The starting design is a 76-residue helical minibinder that rests against staphylococcal superantigen-like 10 from Staphylococcus aureus.

Target sequence: KQNQKSVNKHDKEALYRYYTGKTMEMKNISALKHGKNNLRFKFRGIKIQVLLPGNDKSKFQQRSYEGLDVFFVQEKRDKHDIFYTVGGVIQNNKTSGVVSAPILNISKEKGEDAFVKGYPYYIKKEKITLKELDYKLRKHLIEKYGLYKTISKDGRVKISLKDGSFYNLDLRSKLKFKYMGEVIESKQIKDIEVNLK

Starting binder: SFEETIDRFLESFLPEFEREARERGEPPDFANMSDEELYDIAMDAFAEWAEENGDADLDVLDRFYKQFLKNVKKRM

This is the structural model for those sequences.
């Protein structure tokens, strides 16, 4: 008798909506610390508030910041016309055009349409948040391979770094709140493995 | 739960808020706070809830805020 967690149709649709939403890459932002766990700024007349996850809470202790790059995922606007996003903040990120091109290896093990593909995945930032990398990878998988459409959410992503450490992304759920502020040096990414089901 | 995180948040927040008001010679007065001011405080509590639950889903903000207001009113 098998105790397997079944795929929830509603979870798959929610993941699809989140990872196909609108995003913005905001550069050179000046922001104010807002309460204990938030930053606030204006961008093109829109009020934006960033909820600070994990280690970002301790990183962002000063009253104000300049030179912030923010990877914004457009979600719900509240009744005070403030748009909220979680993490995705990098301070003093250089835009020198440094390119990292780790090999993206994608495999699907099951079915008549099993496949293996490998190609360079270009990253055009010296630093990238795990939020941004996760989001862009899943959007790519949705658009090119049908993730959360014709392909099950039961896959995973492994991002391996040159020092032997790694990040595992569970495609069955959104990136956890505490990881949305994690910052990766792009040239330290060794390869990216994707297993689809 | 929302309620448990909000209670813990308020237990640390309210004494600080009341102490600061006393230092200014003012009553601590949540009844006169605007909805925007209360929402800002609630967002600090929400960030704690989201961290504890691992969930970054902002769709629940309105429900969280309603619970936050209930908890504040219980303490008035």
């Amino acid at each position: 008798k098998q105790n397997q967690k079944s795929v929830n149709k509603h979870d798959k649709e929610a993941l699809y909506r989140y990872y196909t939403g609108k995003t913005m890459e905001m550069k050179n932002i000046s922001a104010l610390k807002h309460g204990k766990n938030n930053l606030r700024f204006k961008f093109r007349g829109i009020k934006i508030q960033v909820l600070l996850p994990g280690n970002d809470k301790s990183k962002f202790q000063q009253r104000s910041y300049e030179g912030l790059d923010v990877f914004f995922v457009q979600e719900k606007r509240d009744k005070h016309d403030i748009f909220y996003t979680v993490g995705g903040v990098i301070q003093n990120n250089k835009t020198s055009g440094v390119v990292s091109a780790p090999i993206l290896n994608i495999s699907k093990e099951k079915g008549e349409d099993a496949f293996v593909k490998g190609y360079p995945y270009y990253i055009k930032k010296e630093k990238i948040t795990l939020k941004e990398l996760d989001y862009k990878l899943r959007k790519h998988l949705i658009e090119k391979y049908g993730l959360y459409k014709t392909i099950s959410k039961d896959g995973r992503v492994k991002i391996s770094l040159k020092d032997g450490s790694f990040y595992n992304l569970d495609l069955r759920s959104k990136l956890k709140f505490k990881y949305m502020g994690e910052v990766i040096e792009s040239k330290q990414i060794k390869d990216i493995e994707v297993n689809l089901k | 739960s929302f309620e448990e995180t909000i209670d813990r948040f308020l237990e640390s927040f309210l004494p600080e808020f009341e102490r600061e008001a006393r230092e200014r010679g003012e009553p601590p007065d949540f009844a006169n706070m605007s909805d925007e001011e209360l929402y800002d405080i609630a967002m600090d509590a929400f960030a704690e809830w989201a961290e504890e639950n691992g969930d970054a889903d902002l769709d629940v903000l309105d429900r969280f805020y309603k619970q936050f207001l209930k908890n504040v009113k219980k303490r008035m």

Helix 2 supplies most of the interface. Binder Asp40 and Asp44 grip the target's polar stretch from His34 to Arg40, while binder Tyr39, Met43 and Phe46 cover the patch around target Tyr84 and Leu51. The helix end and following loop meet target Phe177, and helix 3 contributes Leu58 and Asp62.

All structures and changes in binding described here are computational predictions, not experimental observations. Each mutant is built on and compared with the incumbent, the best design so far. Residues belong to the binder unless marked as the target's.

## Mutant 1

What happens with the added aromatics of p.Ala50Trp/p.Asp55Tyr?

Result: The mutant ranks far lower. Ala50 originally sits against target Phe177, which Asp55 only grazes, and now the binder cannot be placed reliably. Crowding is plausible, but neither mutation is tested alone.

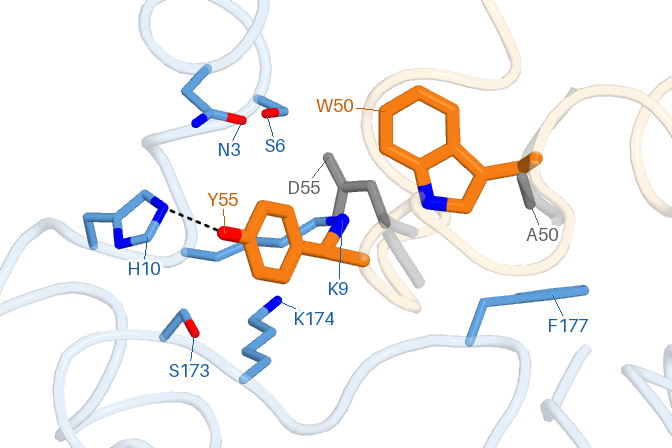
p.Ala50Trp/p.Asp55Tyr near target Lys9, Lys174 and Phe177, with old side chains gray, new ones orange and target residues blue. Each close-up shows one of several predicted models, with close polar atoms joined by dashes; only those that persist from model to model count as bonds in the text.

## Mutant 2

Does p.Asp35Thr/p.Tyr39His change the standing?

Result: It ranks about level. Thr35 gives up links to target Lys79 and His80, while His39 leaves target Asp78 and His80 but hydrogen-bonds to target Tyr84. That bond and a new salt bridge from Glu36 to target Arg40 may compensate.

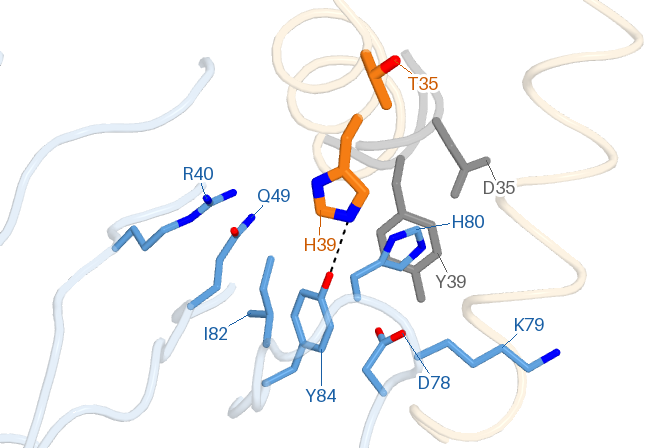
p.Asp35Thr/p.Tyr39His beside target Lys79, His80 and Tyr84.

## Mutant 3

How does p.Asp44His/p.Ala50Phe fare?

Result: It ranks far lower, with no dependable pose. The mutations remove an aspartate that hydrogen-bonds to target Lys36, Asn37 and Asn38, and again put a ring at position 50. Either could be responsible.

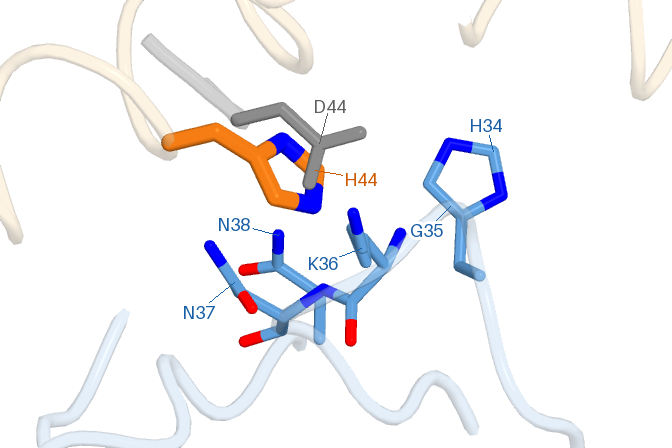
p.Asp44His beside target His34 through Asn38.

## Mutant 4

What do the hydrophobic swaps p.Met43Ile/p.Leu61Phe do?

Result: The pair ranks lower. Ile43 adds contact with target Leu51 and Phe61 reaches target Lys76, but Tyr39 comes off target Tyr84. Branched or bulkier side chains may disturb their neighbours.

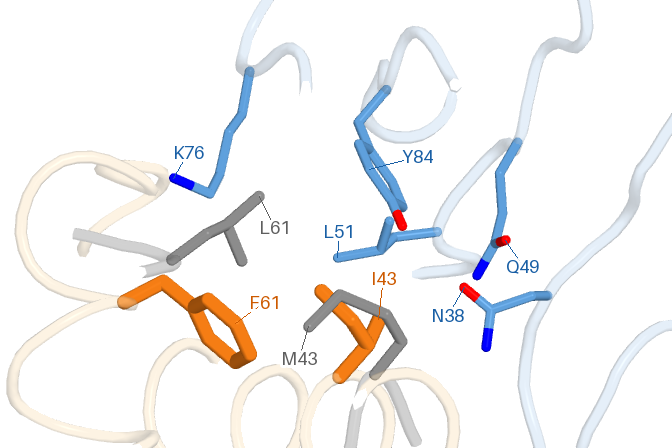
p.Met43Ile/p.Leu61Phe with target Leu51, Lys76 and Tyr84.

## Mutant 5

Where does p.Tyr39Lys/p.Ala50Trp land?

Result: This mutant ranks far lower and finds no convincing placement. It removes the ring lying on target Asp78, His80 and Tyr84, although the recurring suspect is an aromatic at position 50, facing target Phe177.

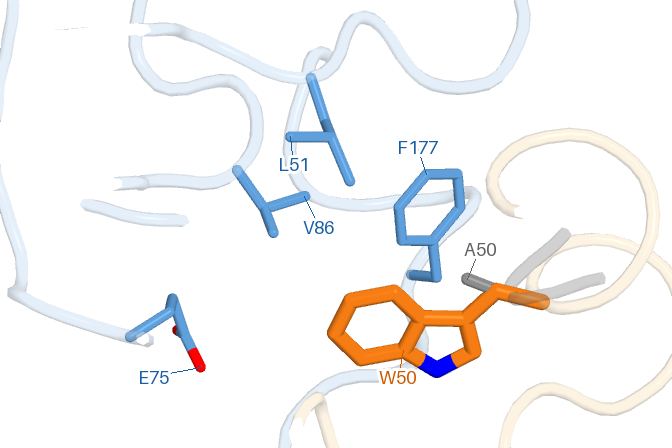
p.Ala50Trp near target Leu51, Val86 and Phe177.

## Mutant 6

What if polarity is exchanged, as in p.Asp44Leu/p.Leu58His?

Result: The design ranks far lower, its pose uncertain. Leucine cannot make Asp44's side-chain hydrogen bonds, and histidine may fit poorly where Leu58 lies against target Glu75, Tyr84 and Val86.

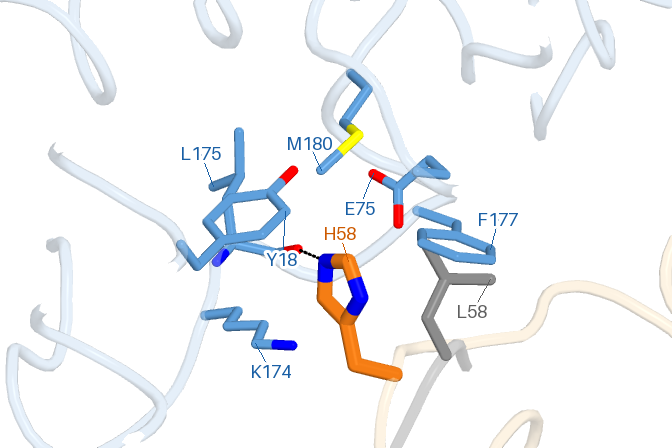
p.Leu58His near target Glu75 and Phe177, with the old binder laid onto the new pose.

## Mutant 7

Does p.Ala47Thr/p.Ala50Lys/p.Lys74Arg shift the balance?

Result: The ranking is essentially unchanged. Thr47 adds a hydrogen bond to target Asn38, Lys50 stays on target Phe177, and Arg74 has no lasting partner. Glu51 loses its salt bridge to target Lys57, perhaps cancelling the gain.

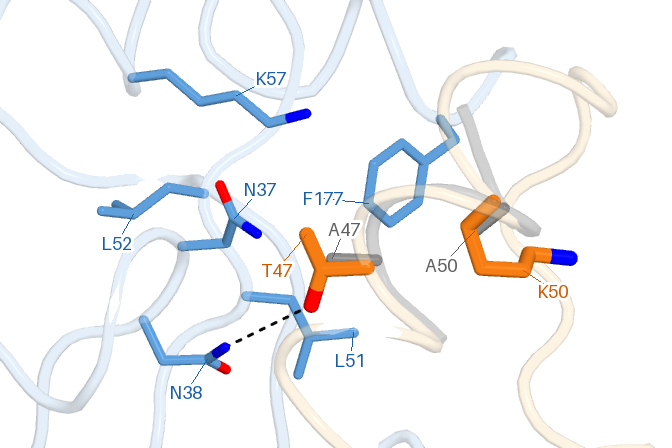
p.Ala47Thr/p.Ala50Lys with target Asn38, Lys57 and Phe177.

## Mutant 8

How does p.Met43Trp/p.Glu48Leu compare?

Result: It ranks lower. Trp43 spans target Leu51 and Tyr84, but Leu48 drops the salt bridge to target Lys36, and Asp44 also loses that lysine. The extra packing seems not to repay the polar losses.

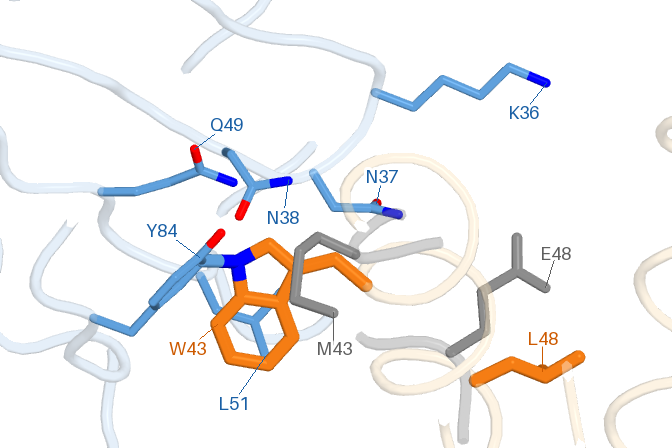
p.Met43Trp/p.Glu48Leu beside target Lys36, Leu51 and Tyr84.

## Mutant 9

What follows from p.Asp40Tyr/p.Ala50Met/p.Glu51Asn?

Result: It roughly ties, so the start remains the incumbent. Tyr40 trades polar bonds to target His34 and Arg40 for packing, and Met50 stays on target Phe177. Asn51 exchanges the salt bridge to target Lys57 for a hydrogen bond to the backbone of target Leu52.

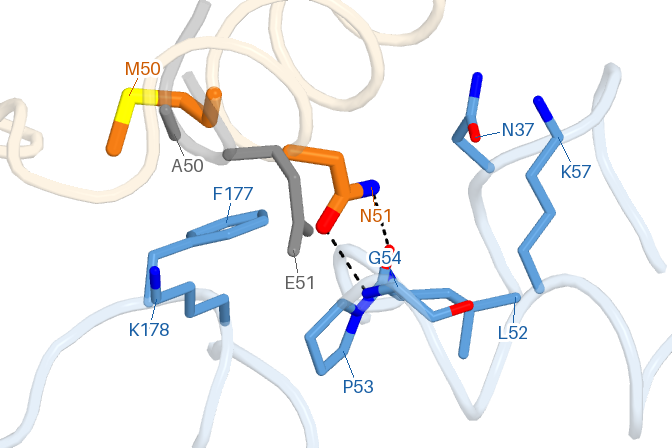
p.Ala50Met/p.Glu51Asn near target Leu52, Lys57 and Phe177.

## Mutant 10

Where does p.Ala47Thr/p.Glu48Asp/p.Ala50Leu stand?

Result: It ranks higher and becomes the incumbent. Thr47 hydrogen-bonds to target Asn38 and touches target Leu51, a mixed setting suited to its hydroxyl and methyl. Asp48 turns from target Lys36 to target Asn37 and Lys57, Glu20 picks up the vacated lysine, and Leu50 rests on target Phe177. No single mutation can be credited.

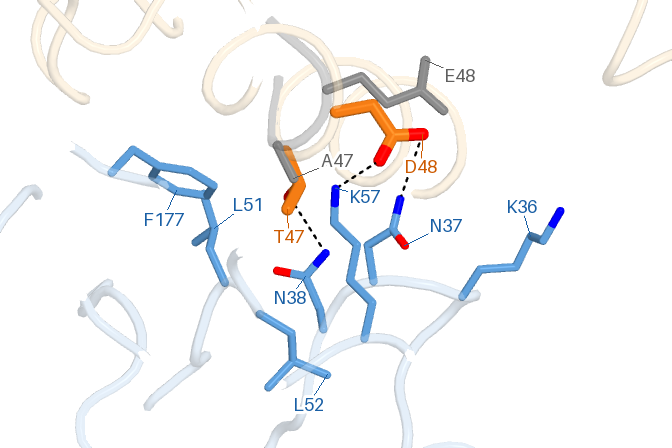
p.Ala47Thr/p.Glu48Asp with target Asn37, Asn38, Leu51 and Lys57.

## Mutant 11

What happens when p.Glu51Gln/p.Gly54Asp moves a negative charge into the loop?

Result: The mutant ranks higher, and both mutations carry forward. Gln51 loses the salt bridge to target Lys57, but its amide, which can donate hydrogen bonds, engages the target backbone at Leu52 as well as Gly54. Where glycine only brushes the surface, Asp54 pairs with target Lys178.

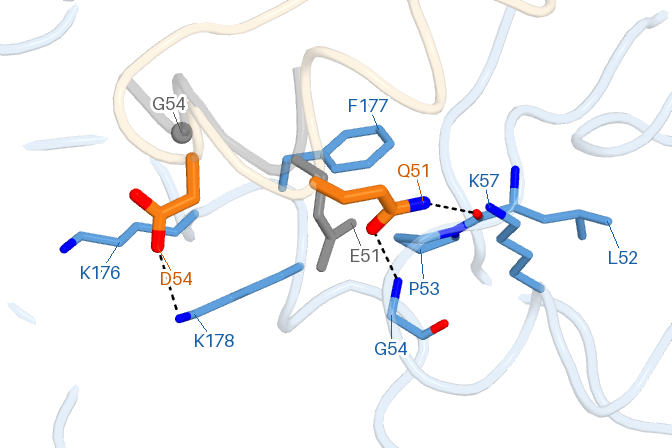
p.Glu51Gln/p.Gly54Asp beside target Leu52, Lys176 and Lys178.

## Mutant 12

How do the larger side chains of p.Thr47Met/p.Asp48Glu/p.Leu61Trp fare?

Result: Together they rank far lower. Met47 reaches target Leu52 but forfeits the hydrogen bond to target Asn38. Glu48 loses target Asn37 and Lys57, while Trp61 stays on target Lys76. Short polar residues may fit this part of helix 2 better.

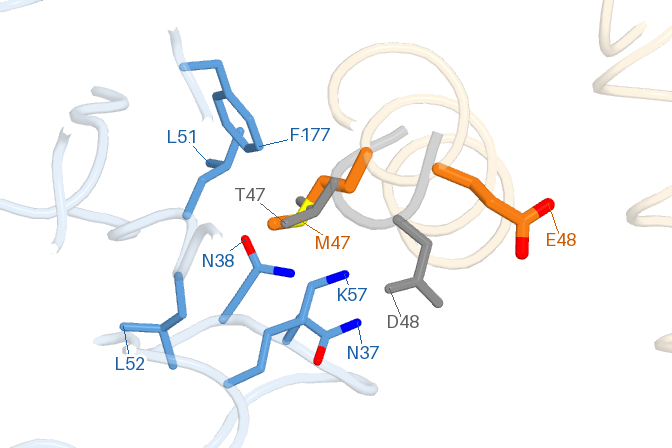
p.Thr47Met/p.Asp48Glu near target Asn37, Asn38 and Lys57.

## Mutant 13

What does p.Ala21Ser/p.Met43Ile/p.Leu50Lys do?

Result: It ranks far lower. Ser21 has no steady partner and Lys50 keeps target Phe177, but Ile43 loses target Leu51, and Tyr39 slips off target His80 and Tyr84. Since mutant 7 tolerates Lys50, suspicion leans toward Ile43, though losing Leu50 may also matter.

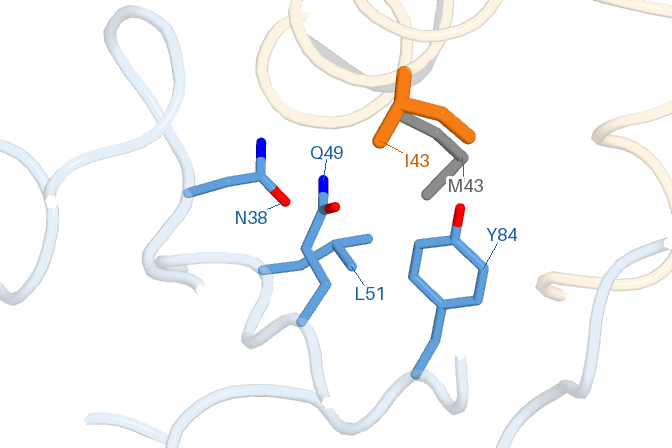
p.Met43Ile with target Leu51 and Tyr84.

## Mutant 14

How does the design respond to p.Asp40Ser/p.Asp44Ser/p.Thr47Met?

Result: It ranks far lower and cannot be positioned with confidence. All three original residues hydrogen-bond to the target between His34 and Asn38. Serine is probably too short to substitute, and methionine has no hydroxyl.

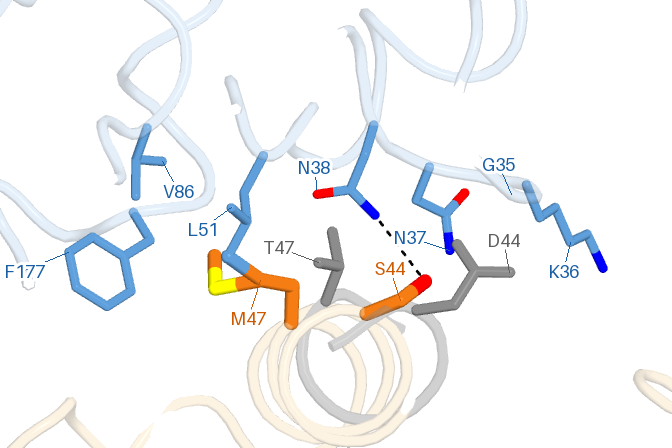
p.Asp44Ser/p.Thr47Met beside target Lys36, Asn37 and Asn38.

## Mutant 15

And what of p.Met43Leu/p.Asp44Gln/p.Thr47Phe?

Result: This trio ranks far lower, without a trustworthy pose. Glutamine is polar but longer and uncharged, so the fit at target Lys36 and Asn37 may require aspartate. Leu43 and bulky Phe47 could also contribute.

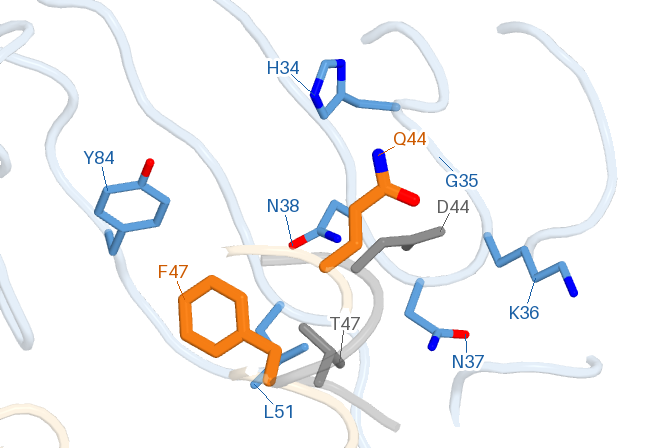
p.Asp44Gln/p.Thr47Phe near target Lys36, Asn37 and Leu51.

## Mutant 16

Where does p.Phe13Tyr/p.Met43Ile/p.Leu61Phe place?

Result: It ranks lower. Tyr13 stays off the interface, and positions 43 and 61 keep their partners, so these contacts do not explain the drop. Elsewhere, Tyr39 loses target Tyr84, as in both earlier Ile43 mutants.

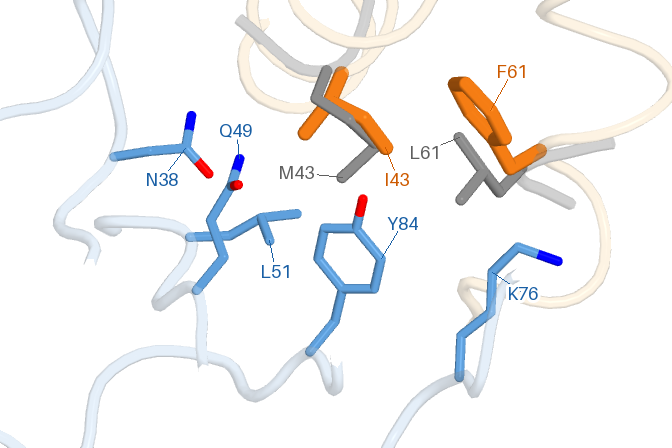
p.Met43Ile/p.Leu61Phe beside target Leu51, Lys76 and Tyr84.

## Mutant 17

What is the effect of p.Gln51Tyr/p.Asp55Asn?

Result: The pair ranks far lower. Tyr51 still lies against target Phe177 but loses glutamine's hydrogen bonds to the target backbone. Neutral Asn55 gives up a salt bridge to target Lys176. Both losses plausibly count.

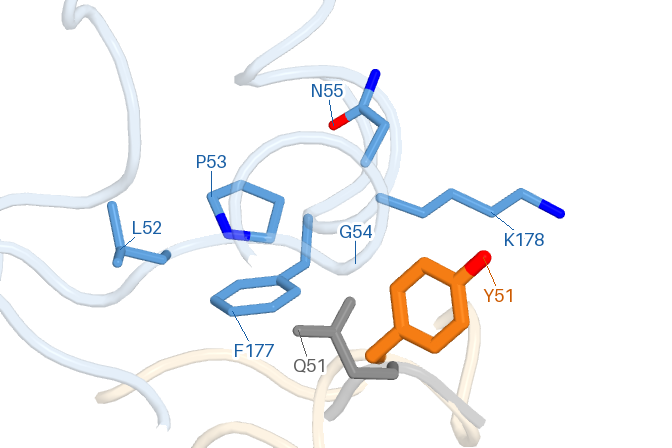
p.Gln51Tyr with target Leu52, Gly54 and Phe177.

## Mutant 18

How does p.Tyr39Thr/p.Asp54Trp compare?

Result: It ranks lower than the incumbent. Small Thr39 only skims target His80 and leaves target Asp78 and Tyr84. Trp54 touches target Lys178 but has no charge to pair with it.

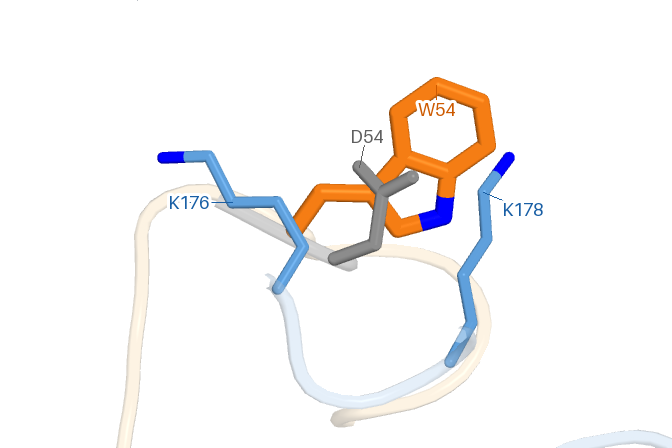
p.Asp54Trp beside target Lys176 and Lys178.

## Mutant 19

What does p.Val60Asp/p.Leu61Ala do in helix 3?

Result: The mutant ranks higher and takes over as incumbent. Unlike valine, Asp60 engages the target, forming a salt bridge with its Lys9, and Ala61 still touches target Lys76. Asp35 also regains target Lys79 and His80. Added charge, reduced bulk or both may help.

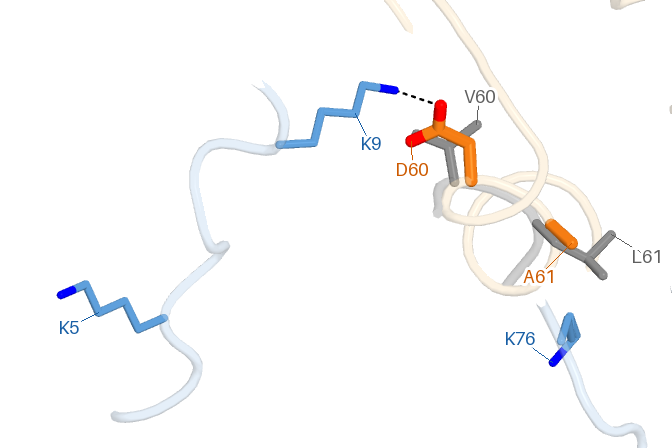
p.Val60Asp/p.Leu61Ala near target Lys5, Lys9 and Lys76.

## What the target wants

Mutant 19 is the overall best and ranks far higher than the start. It carries p.Ala47Thr/p.Glu48Asp/p.Ala50Leu/p.Glu51Gln/p.Gly54Asp/p.Val60Asp/p.Leu61Ala.

Final binder: SFEETIDRFLESFLPEFEREARERGEPPDFANMSDEELYDIAMDAFTDWLQENDDADLDDADRFYKQFLKNVKKRM

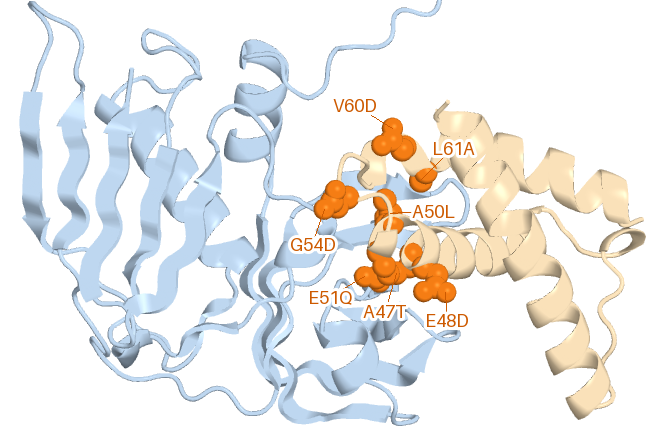
The final complex, with the target pale blue, the binder pale orange and side chains that differ from the start as orange spheres.

Because every mutant combines mutations, preferences at single positions are inferences. Along helix 2, the predictions favor short polar side chains: Asp44 and Thr47 against target Lys36 to Asn38, and Asp48 facing target Lys57. They favor flexible Met43 over target Leu51 and Tyr84, a nonaromatic residue such as Leu50 on target Phe177, and the amide of Gln51 beside the target backbone. Positions 35, 39 and 40 tolerate some change, while Phe46 and Leu58 supply packing that is little tested.

In the loop and helix 3, the predictions favor acidic residues at 54, 55 and 60, facing target Lys176, Lys178 and Lys9, together with a small residue at 61. They disfavor replacing Asp44 or Met43, enlarging Thr47, and placing aromatics at 50, 51 or 61. On this lysine-rich surface, stronger predicted binding goes with matched charges and well-placed hydrogen bonds more than with added bulk.